The binder covers a surface of a DUF2461 domain-containing protein from Clostridia where helices meet loops and neighboring strands. Nonpolar side chains lie there among charged ones, and the binder faces them mainly with its second helix.

Target sequence: MAQLSTFTGFTADGYRFLMELEFNNEKAFVDANRQRYYDGVRDPMRALAMELSQTALDIDPLFNTNLMGVVSRLNRDTRFSANKLPYRNHAWLCFKHRGESVGECFGLYFEIQPAGYGYGVGIYSPNTELMAAFRARVQAKPTAFLKYAKAVENAGMHLEGDMFKRDRFKDADERLKPYLNRKSLGWSFFCPNVKRTLEPELKDDLIAAFNTIKPLYRLLCGLE

Starting minibinder, 64 residues: MLTIEELEEILAELLKLLKEMSKKAKTFTPPERRRFNILQNMFFIFAAEYAEKTGDKTKFLEDF

Here is the predicted structure of the unmutated complex.
């Protein structure tokens, strides 16, 4: 089968398939409905990933852009998870380095689910070593960091990440403390209305968001 | 799969439910907010199917 290289939108039936998985997360259902997933979810996500790849490489030339590494799989690996449902009812793309795990690295992402869609950059899980590197770079260039972080926040991506219970950086610039006192760090946009994801112009939103993130990403990751 | 008449029935019931739920939106817990969001998107998805089948893009989509 030829894979489309042009993003034209996710489909209404693709979302219906994801919604139906909430209530029928079984192999028989998925086997009978797999083409709906391909047409309405997977193939649009693959096309979107391909259209975003140059923007991603302009941000970090080491990003893996191979579709198997970028686009989520429908099957969930349940061997080490409390959630034993075999199929995801959401789909995402994530740009990260080859060999890195989603959530444990500073990845650029876009996700759809029945409740809405979102995008951003961030580490989901605490990562002591990466956060120590980020803190050093933030403190080395605080004015540039604050400028870049505020640009991302003004674009509608909200600062996230679990906080330490106590301020561990009492001597730091007060403006930096909300960033320094995090075990993980990210910025995310979420929209509960999925309508935009059915439109080909969604890719332009993501290109703009990723370009807004670019200076912040490059400062934090030591690529300036 | 769904007839136009079935879509109209589902859309009318979803719209009624969403209007009642929205009266309490200020006090939604996170699970209630997620449920409301899913139902809004479900309404949009069925409304889009209705518009595709009938050519009428205005009957239900004005409320979304």
């Amino acid at each position: 089968m030829a894979q489309l290289s042009t993003f034209t939108g996710f489909t209404a039936d693709g979302y219906r398939f994801l919604m139906e998985l909430e209530f029928n997360n079984e192999k028989a259902f998925v086997d009978a409905n797999r083409q709906r997933y391909y047409d309405g979810v997977r193939d649009p996500m693959r096309a979107l990933a391909m259209e975003l790849s140059q923007t991603a490489l302009d941000i970090d030339p080491l990003f893996n852009t191979n579709l198997m590494g970028v686009v989520s799989r429908l099957n969930r690996d349940t061997r080490f998870s409390a959630n034993k449902l075999p199929y995801r009812n959401h789909a995402w793309l994530c740009f990260k380095h080859r060999g890195e795990s989603v959530g444990e690295c500073f990845g650029l992402y876009f996700e759809i689910q029945p409740a809405g869609y979102g995008y951003g950059v961030g580490i989901y899980s605490p990562n002591t070593e990466l956060m120590a590197a980020f803190r050093a770079r933030v403190q080395a260039k605080p004015t540039a960091f604050l400028k870049y972080a505020k640009a991302v926040e003004n674009a509608g991506m909200h600062l996230e990440g679990d906080m330490f219970k106590r301020d561990r950086f009492k001597d730091a610039d007060e403006r930096l403390k909300p960033y320094l006192n995090r075990k993980s760090l990210g910025w995310s946009f979420f929209c509960p209305n999925v309508k935009r994801t059915l439109e080909p112009e969604l890719k332009d939103d993501l290109i703009a968001a990723f370009n807004t993130i670019k200076p912040l990403y490059r400062l934090l990751c030591g690529l300036e | 799969m769904l007839t136009i008449e079935e879509l109209e029935e589902i859309l009318a019931e979803l719209l009624k439910l969403l209007k009642e739920m929205s009266k309490k939106a200020k006090t939604f817990t996170p699970p209630e907010r997620r449920r409301f969001n899913i139902l809004q998107n479900m309404f949009f998805i069925f409304a889009a199917e209705y518009a595709e089948k009938t050519g009428d893009k205005t009957k239900f989509l004005e409320d979304f």

Every structure and binding effect described here is predicted by computation, not measured. Each candidate makes substitutions in the parent, the best binder so far, and is compared with it.

## Candidate 1

Problem: What do Arg34Phe and Phe44Gln in the second helix do, together with Phe64Arg at the C-terminus?

Solution: The predicted effect is strongly negative, with no reliable placement on the target. In the parent, Arg34 forms a salt bridge with target Glu22, Phe44 rests against target Lys195 and Leu198, and Phe64 grazes the surface. Losing a charge pair or a nonpolar contact could each explain the result.

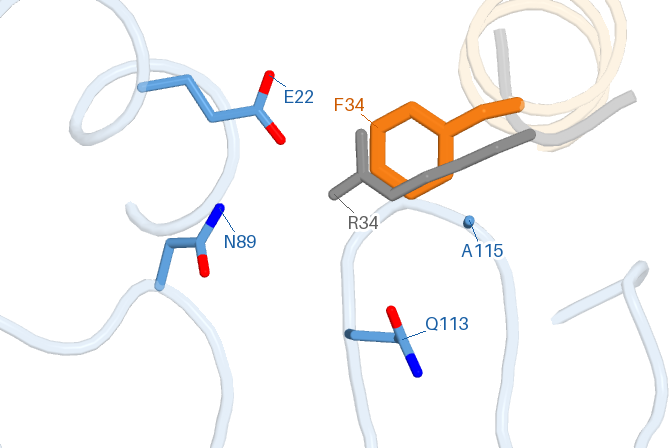
Arg34Phe near target Glu22, Asn89, Gln113 and Ala115, with the old side chain gray, the new one orange and target residues blue. Here and below, any dashes link polar atoms that lie close in one sampled model; the text goes by what most predictions agree on, which may be fewer bonds.

## Candidate 2

Problem: How does Glu49Gln alone, late in the second helix, compare with the parent?

Solution: It ranks far lower, and its position on the target is uncertain. The parent's Glu49 pairs with target Arg16. Glutamine has a similar shape but no charge, so this parent appears to depend on that attraction.

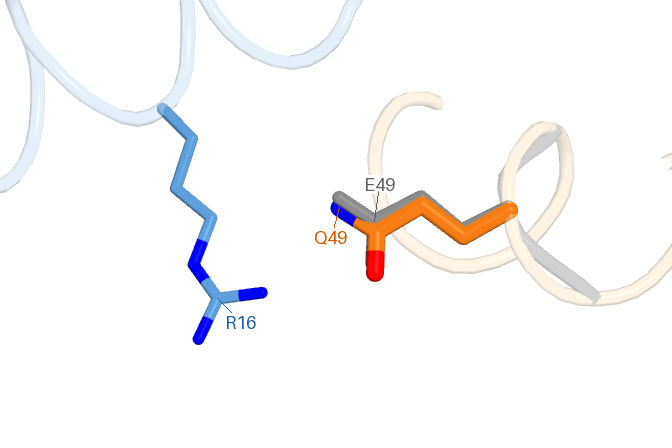
Glu49Gln beside target Arg16, with the candidate laid onto the parent's pose.

## Candidate 3

Problem: What follows from Leu2Lys near the N-terminus, combined with Arg34Phe and Asn37Val?

Solution: Computed binding drops sharply, and no dependable complex emerges. The parent's Leu2 only brushes target Arg16, while Asn37 lies against target Ala115 and Pro192. Phenylalanine at 34 cannot form the salt bridge to target Glu22, a plausible cause that is not tested separately.

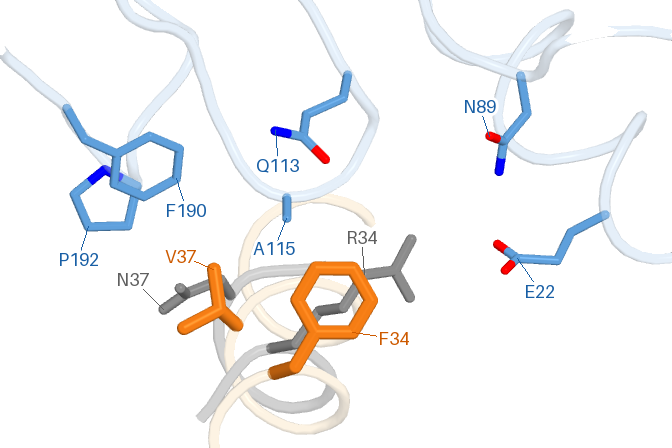
Asn37Val and Arg34Phe near target Glu22, Ala115, Phe190 and Pro192.

## Candidate 4

Problem: How does the binder fare with Ile45Met, Phe46Gln and Phe64Leu?

Solution: The combination is computed to be unfavorable. Met45 keeps isoleucine's contacts with target Ala12 and Tyr15 and also reaches Leu198. However, Gln46 gives up the ring's packing against target Arg16, and Leu64 loses a faint contact. A flat ring can lie along an arginine side chain, so its removal may outweigh the added reach.

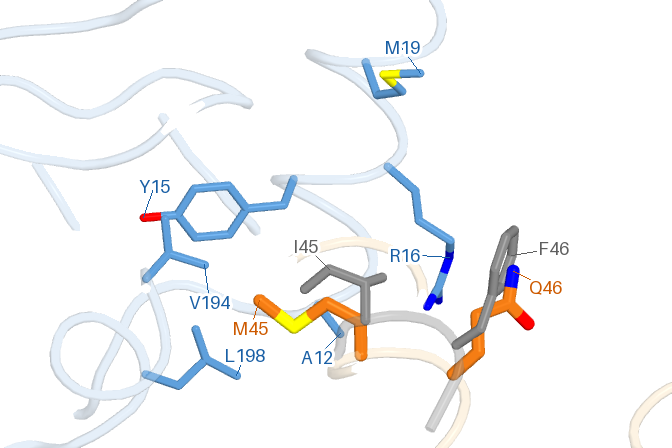
Ile45Met and Phe46Gln near target Ala12, Tyr15, Arg16 and Leu198.

## Candidate 5

Problem: What is the effect of Phe44Tyr, Ile45Lys and Phe64Tyr?

Solution: The candidate ranks far below the parent and cannot be placed with confidence. Both tyrosines merely add a hydroxyl, whereas lysine brings a positive charge to where Ile45 meets target Ala12 and Tyr15, close to Arg16. That mismatch is the likeliest explanation, though the three changes are not separated.

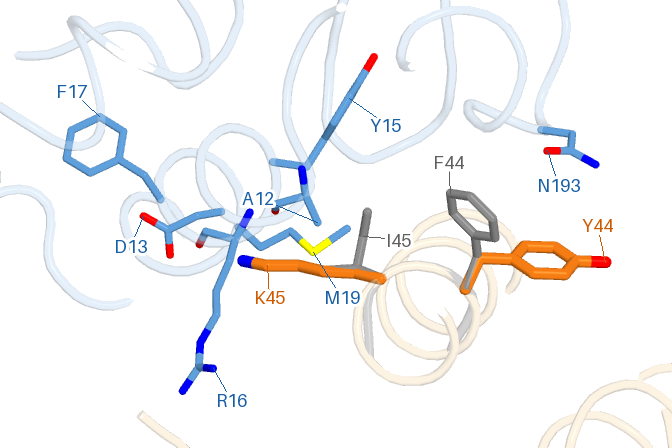
Phe44Tyr and Ile45Lys, laid onto the parent's pose, near target Ala12, Tyr15, Arg16 and Asn193.

## Candidate 6

Problem: What happens with Arg34Ile, Asn37Arg and Glu49Ile, all in the second helix?

Solution: Computed binding goes down steeply, leaving no trustworthy binding geometry. The isoleucines cannot make the parent's salt bridges to target Glu22 and Arg16, and Arg37 puts a long, charged chain where asparagine met target Ala115 and Pro192. Any of these could contribute.

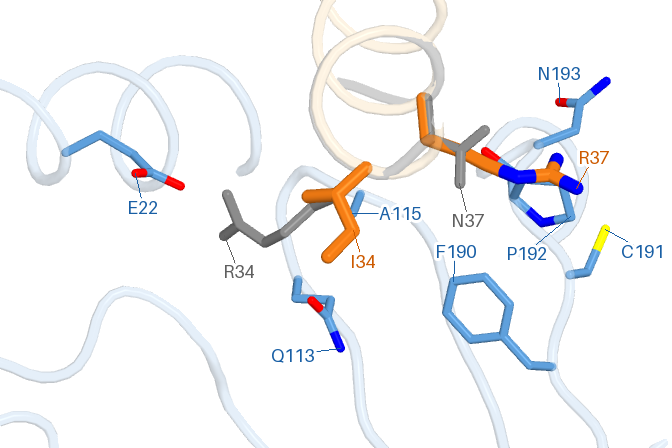
Asn37Arg and Arg34Ile, laid onto the parent's pose, near target Glu22, Ala115 and Pro192.

## Candidate 7

Problem: Where do Asn37Tyr, Phe44Ile and Thr54Ser, along the same helix, leave the design?

Solution: It ranks higher and becomes the parent. Tyr37 keeps the contacts with target Ala115 and Pro192 and adds Phe190, a nonpolar group of residues that plausibly suits a ring. Ile44 stays against target Lys195 but trades Leu198 for Asn193, and binder Ile45 gains target Met19. Position 54 has no lasting contact either way. The gain belongs to the set.

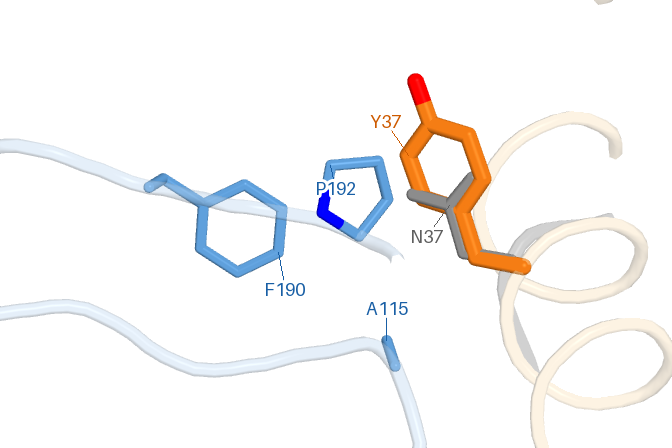
Asn37Tyr with target Ala115, Phe190 and Pro192.

## Candidate 8

Problem: What does the charge reversal Glu49Arg do on its own?

Solution: The predicted effect is large and negative. The salt bridge to target Arg16 disappears, and Arg49 finds no stable partner. Two positive side chains would tend to repel, which probably adds to the cost of the lost pair.

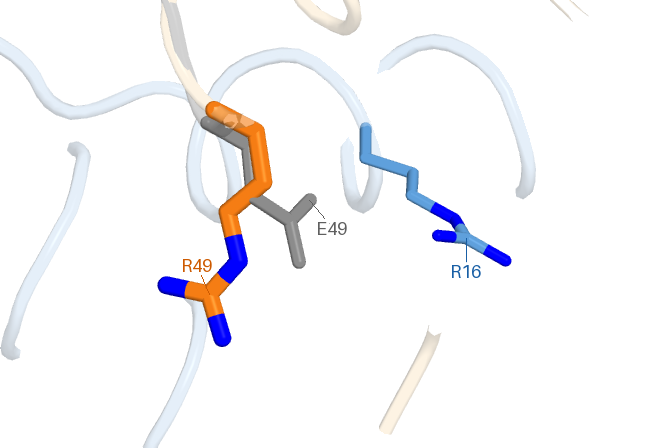
Glu49Arg and target Arg16.

## Candidate 9

Problem: What comes of Asn41Leu, in the middle of the second helix?

Solution: It is computed to be highly unfavorable, with no convincing fit to the target. The parent's Asn41 hydrogen-bonds to the backbone of target Pro114, Ala115, Pro192 and Val194, and also packs against Val194. Leucine is similar in size but cannot make these bonds, and would likely leave polar backbone groups covered without partners.

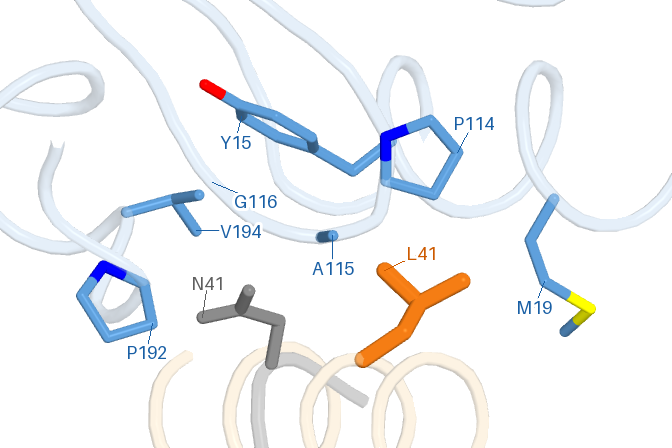
Asn41Leu among target Pro114, Ala115, Pro192 and Val194.

## Candidate 10

Problem: How do Arg34Gln and Ile44Thr perform with Leu61Asp in the C-terminal loop?

Solution: Together they rank much lower. Gln34 loses the salt bridge to target Glu22 and only skims Ala115. The smaller Thr44 keeps target Lys195 but loses Asn193. Position 61 goes from a backbone hydrogen bond with target Lys195 to a glancing contact, so aspartate apparently gains little from the nearby positive charge.

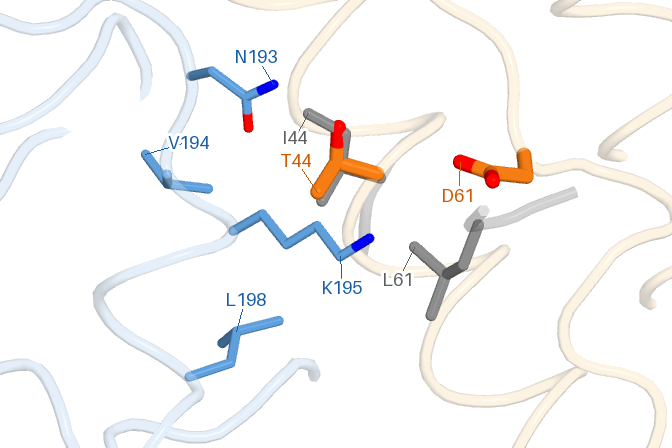
Ile44Thr and Leu61Asp near target Asn193, Val194, Lys195 and Leu198.

## Candidate 11

Problem: What results from Pro31Lys, Ile38Val and Phe46Tyr in the second helix?

Solution: Computed binding goes up, and all three substitutions pass into the new parent. Val38 still lies on target Pro114 and Ala115, Tyr46 still lies on target Arg16, and position 31 has no persistent contact before or after. These unchanged contacts do not explain the gain.

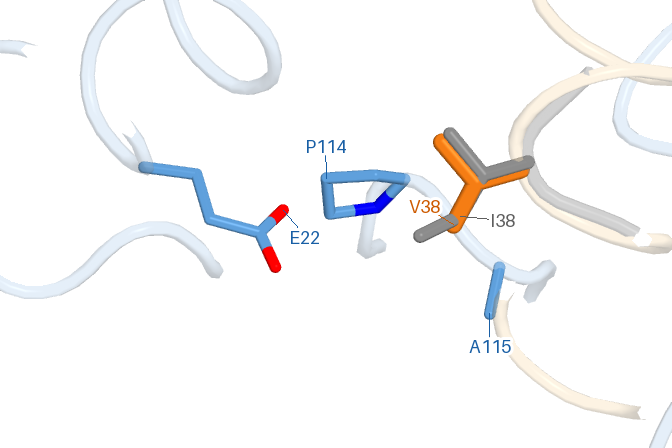
Ile38Val near target Glu22, Pro114 and Ala115.

## Candidate 12

Problem: How do Val38Ala, Ile44Leu and Leu61His affect the design?

Solution: The predicted effect is heavily negative. Ala38 keeps target Pro114 but loses Ala115, Leu44 leaves target Lys195 and hardly reaches Asn193, and His61 loses a slight contact with Lys195.

Other binder residues shift too. Arg34 trades its salt bridge with target Glu22 for packing on Ala115, Asn41 loses its bond to the target's Ala115 backbone, and Ile45 exchanges target Arg16 for Val194. Changes in side-chain size and branching may have altered how the helix sits.

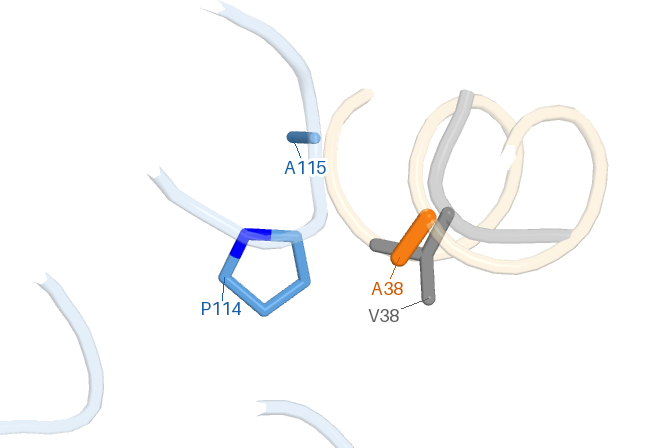
Val38Ala beside target Pro114 and Ala115.

## Candidate 13

Problem: What do Arg34Ala, Tyr46Leu and Glu49Leu do in combination?

Solution: Computed binding falls a long way. Ala34 no longer reaches target Glu22, and the two leucines only graze target Arg16, replacing ring packing and a salt bridge. Binder Ile45 also loses target Met19. Aliphatic side chains seem poor partners for these charged residues, although each one's share is unknown.

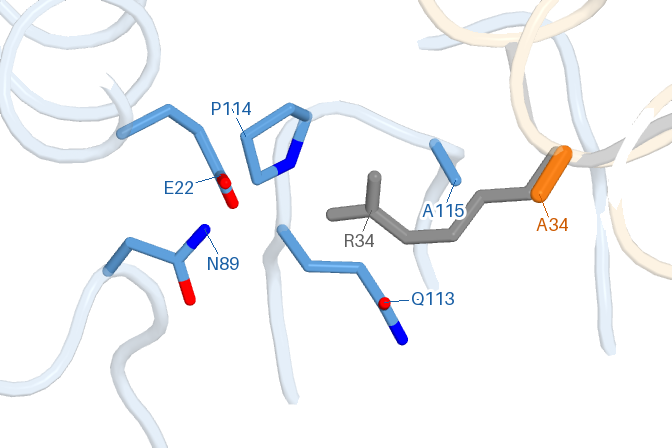
Arg34Ala near target Glu22, Asn89, Gln113 and Ala115.

## Candidate 14

Problem: What does Leu7Tyr, in the first helix, do by itself?

Solution: The predicted effect is positive, and Tyr7 is carried forward. Neither leucine nor tyrosine holds a steady contact with the target here. The gain belongs to this substitution, but the contacts offer no reason for it; an effect on the binder's own fold is one possibility.

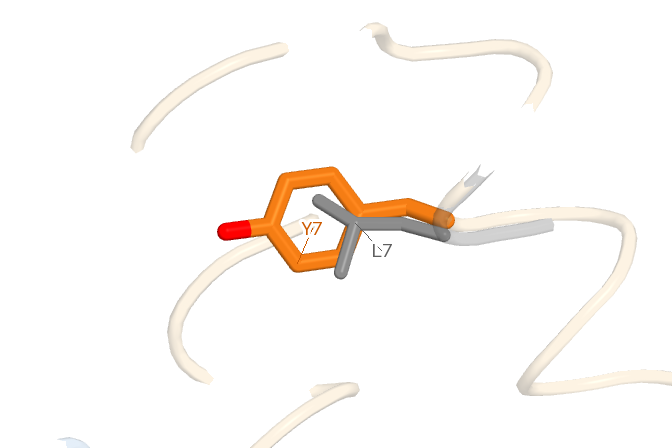
Leu7Tyr, with no target residue close enough to be drawn.

## Candidate 15

Problem: How does the design respond to Tyr37Asp, Ile44Leu and Glu49Gln?

Solution: It ranks well below the parent, by a large margin and without a credible placement. Aspartate puts a charge where the ring covered target Ala115 and Pro192. Leucine changes the shape that fitted target Asn193 and Lys195, and glutamine removes the charge paired with target Arg16. The cost cannot be assigned to any one of them.

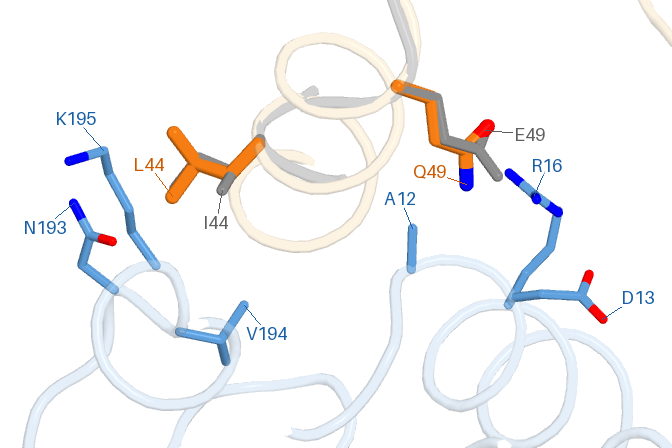
Glu49Gln and Ile44Leu, laid onto the parent's pose, near target Ala12, Arg16, Asn193 and Lys195.

## Candidate 16

Problem: What is the effect of Thr29Ser, in the loop between the helices?

Solution: The predicted effect is about neutral, and the parent stays. Neither residue makes regular contact with the target, and serine keeps the hydroxyl, so removing a methyl group probably changes little.

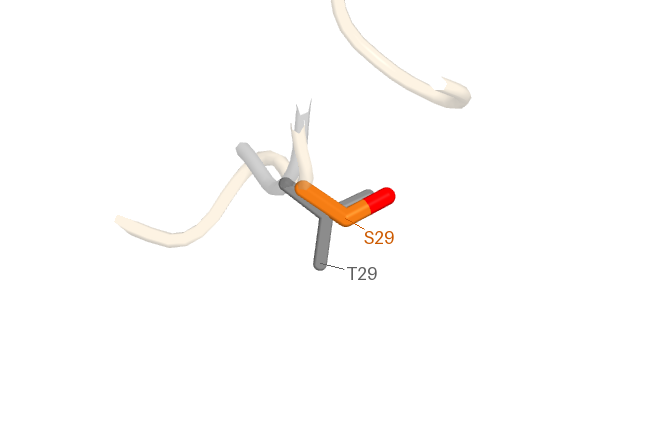
Thr29Ser, with no target residue near enough to be shown.

## Candidate 17

Problem: What happens with Ala48Ile, Glu49Gln and Ala51Thr, late in the second helix?

Solution: Computed binding is roughly unchanged, so the parent is kept. Gln49 still packs on target Ala12 and replaces the salt bridge to Arg16 with a hydrogen bond. Ile48 lightly touches target Ala12 as well as Leu198, while position 51 remains without a steady contact.

Binder Tyr7 gains a hydrogen bond to target Arg16, Ile45 swaps target Met19 for Leu198, and Ile44 loses target Asn193 and Lys195. The hydrogen bonds to Arg16 may offset the missing charge, suggesting that the cost of Glu49Gln depends on its surroundings.

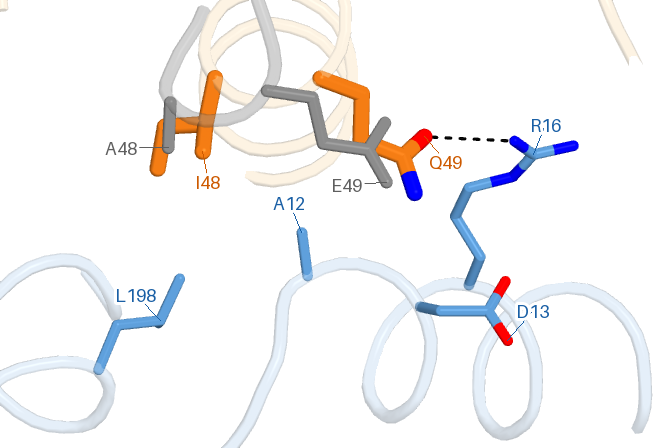
Glu49Gln and Ala48Ile near target Ala12, Asp13, Arg16 and Leu198.

## What the target favors

The best design is candidate 14, carrying Leu7Tyr, Pro31Lys, Asn37Tyr, Ile38Val, Phe44Ile, Phe46Tyr and Thr54Ser. It ranks far higher than the start, and its interface is predicted with confidence.

Final sequence: MLTIEEYEEILAELLKLLKEMSKKAKTFTPKERRRFYVLQNMFIIYAAEYAEKSGDKTKFLEDF

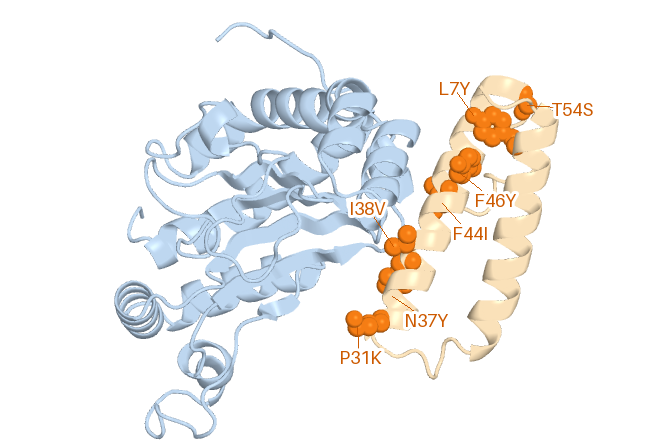
The final complex, with the target pale blue, the binder pale orange and side chains that differ from the start as orange spheres.

The predictions favor a helix with asparagine at binder position 41, bonding to the target's backbone, and a complementary charge on either side. Glu49 faces target Arg16, and Arg34 faces target Glu22. Single substitutions support the roles of Asn41 and Glu49, while the evidence for Arg34 comes only from combinations.

Around these, the favored binder has tyrosine at 37 on target Ala115 and Pro192, valine at 38 on target Pro114 and Ala115, and isoleucine at 44 on target Asn193 and Lys195. Met42 and Ile45 cover target Met19, with Ile45 extending to Ala12, Tyr15 and Arg16. An aromatic ring at 46 lies along target Arg16, and Leu61 rests on target Lys195. Tyrosine at 7 is also favored, for unclear reasons.

The predictions argue most directly against leucine at 41 and a positive charge at 49; glutamine at 49 is tolerated in only one setting. From combined substitutions, they also advise against losing Arg34 or the ring at 46, shrinking 38 to alanine, putting leucine or a small polar residue at 44, and placing charges at 37 or 45.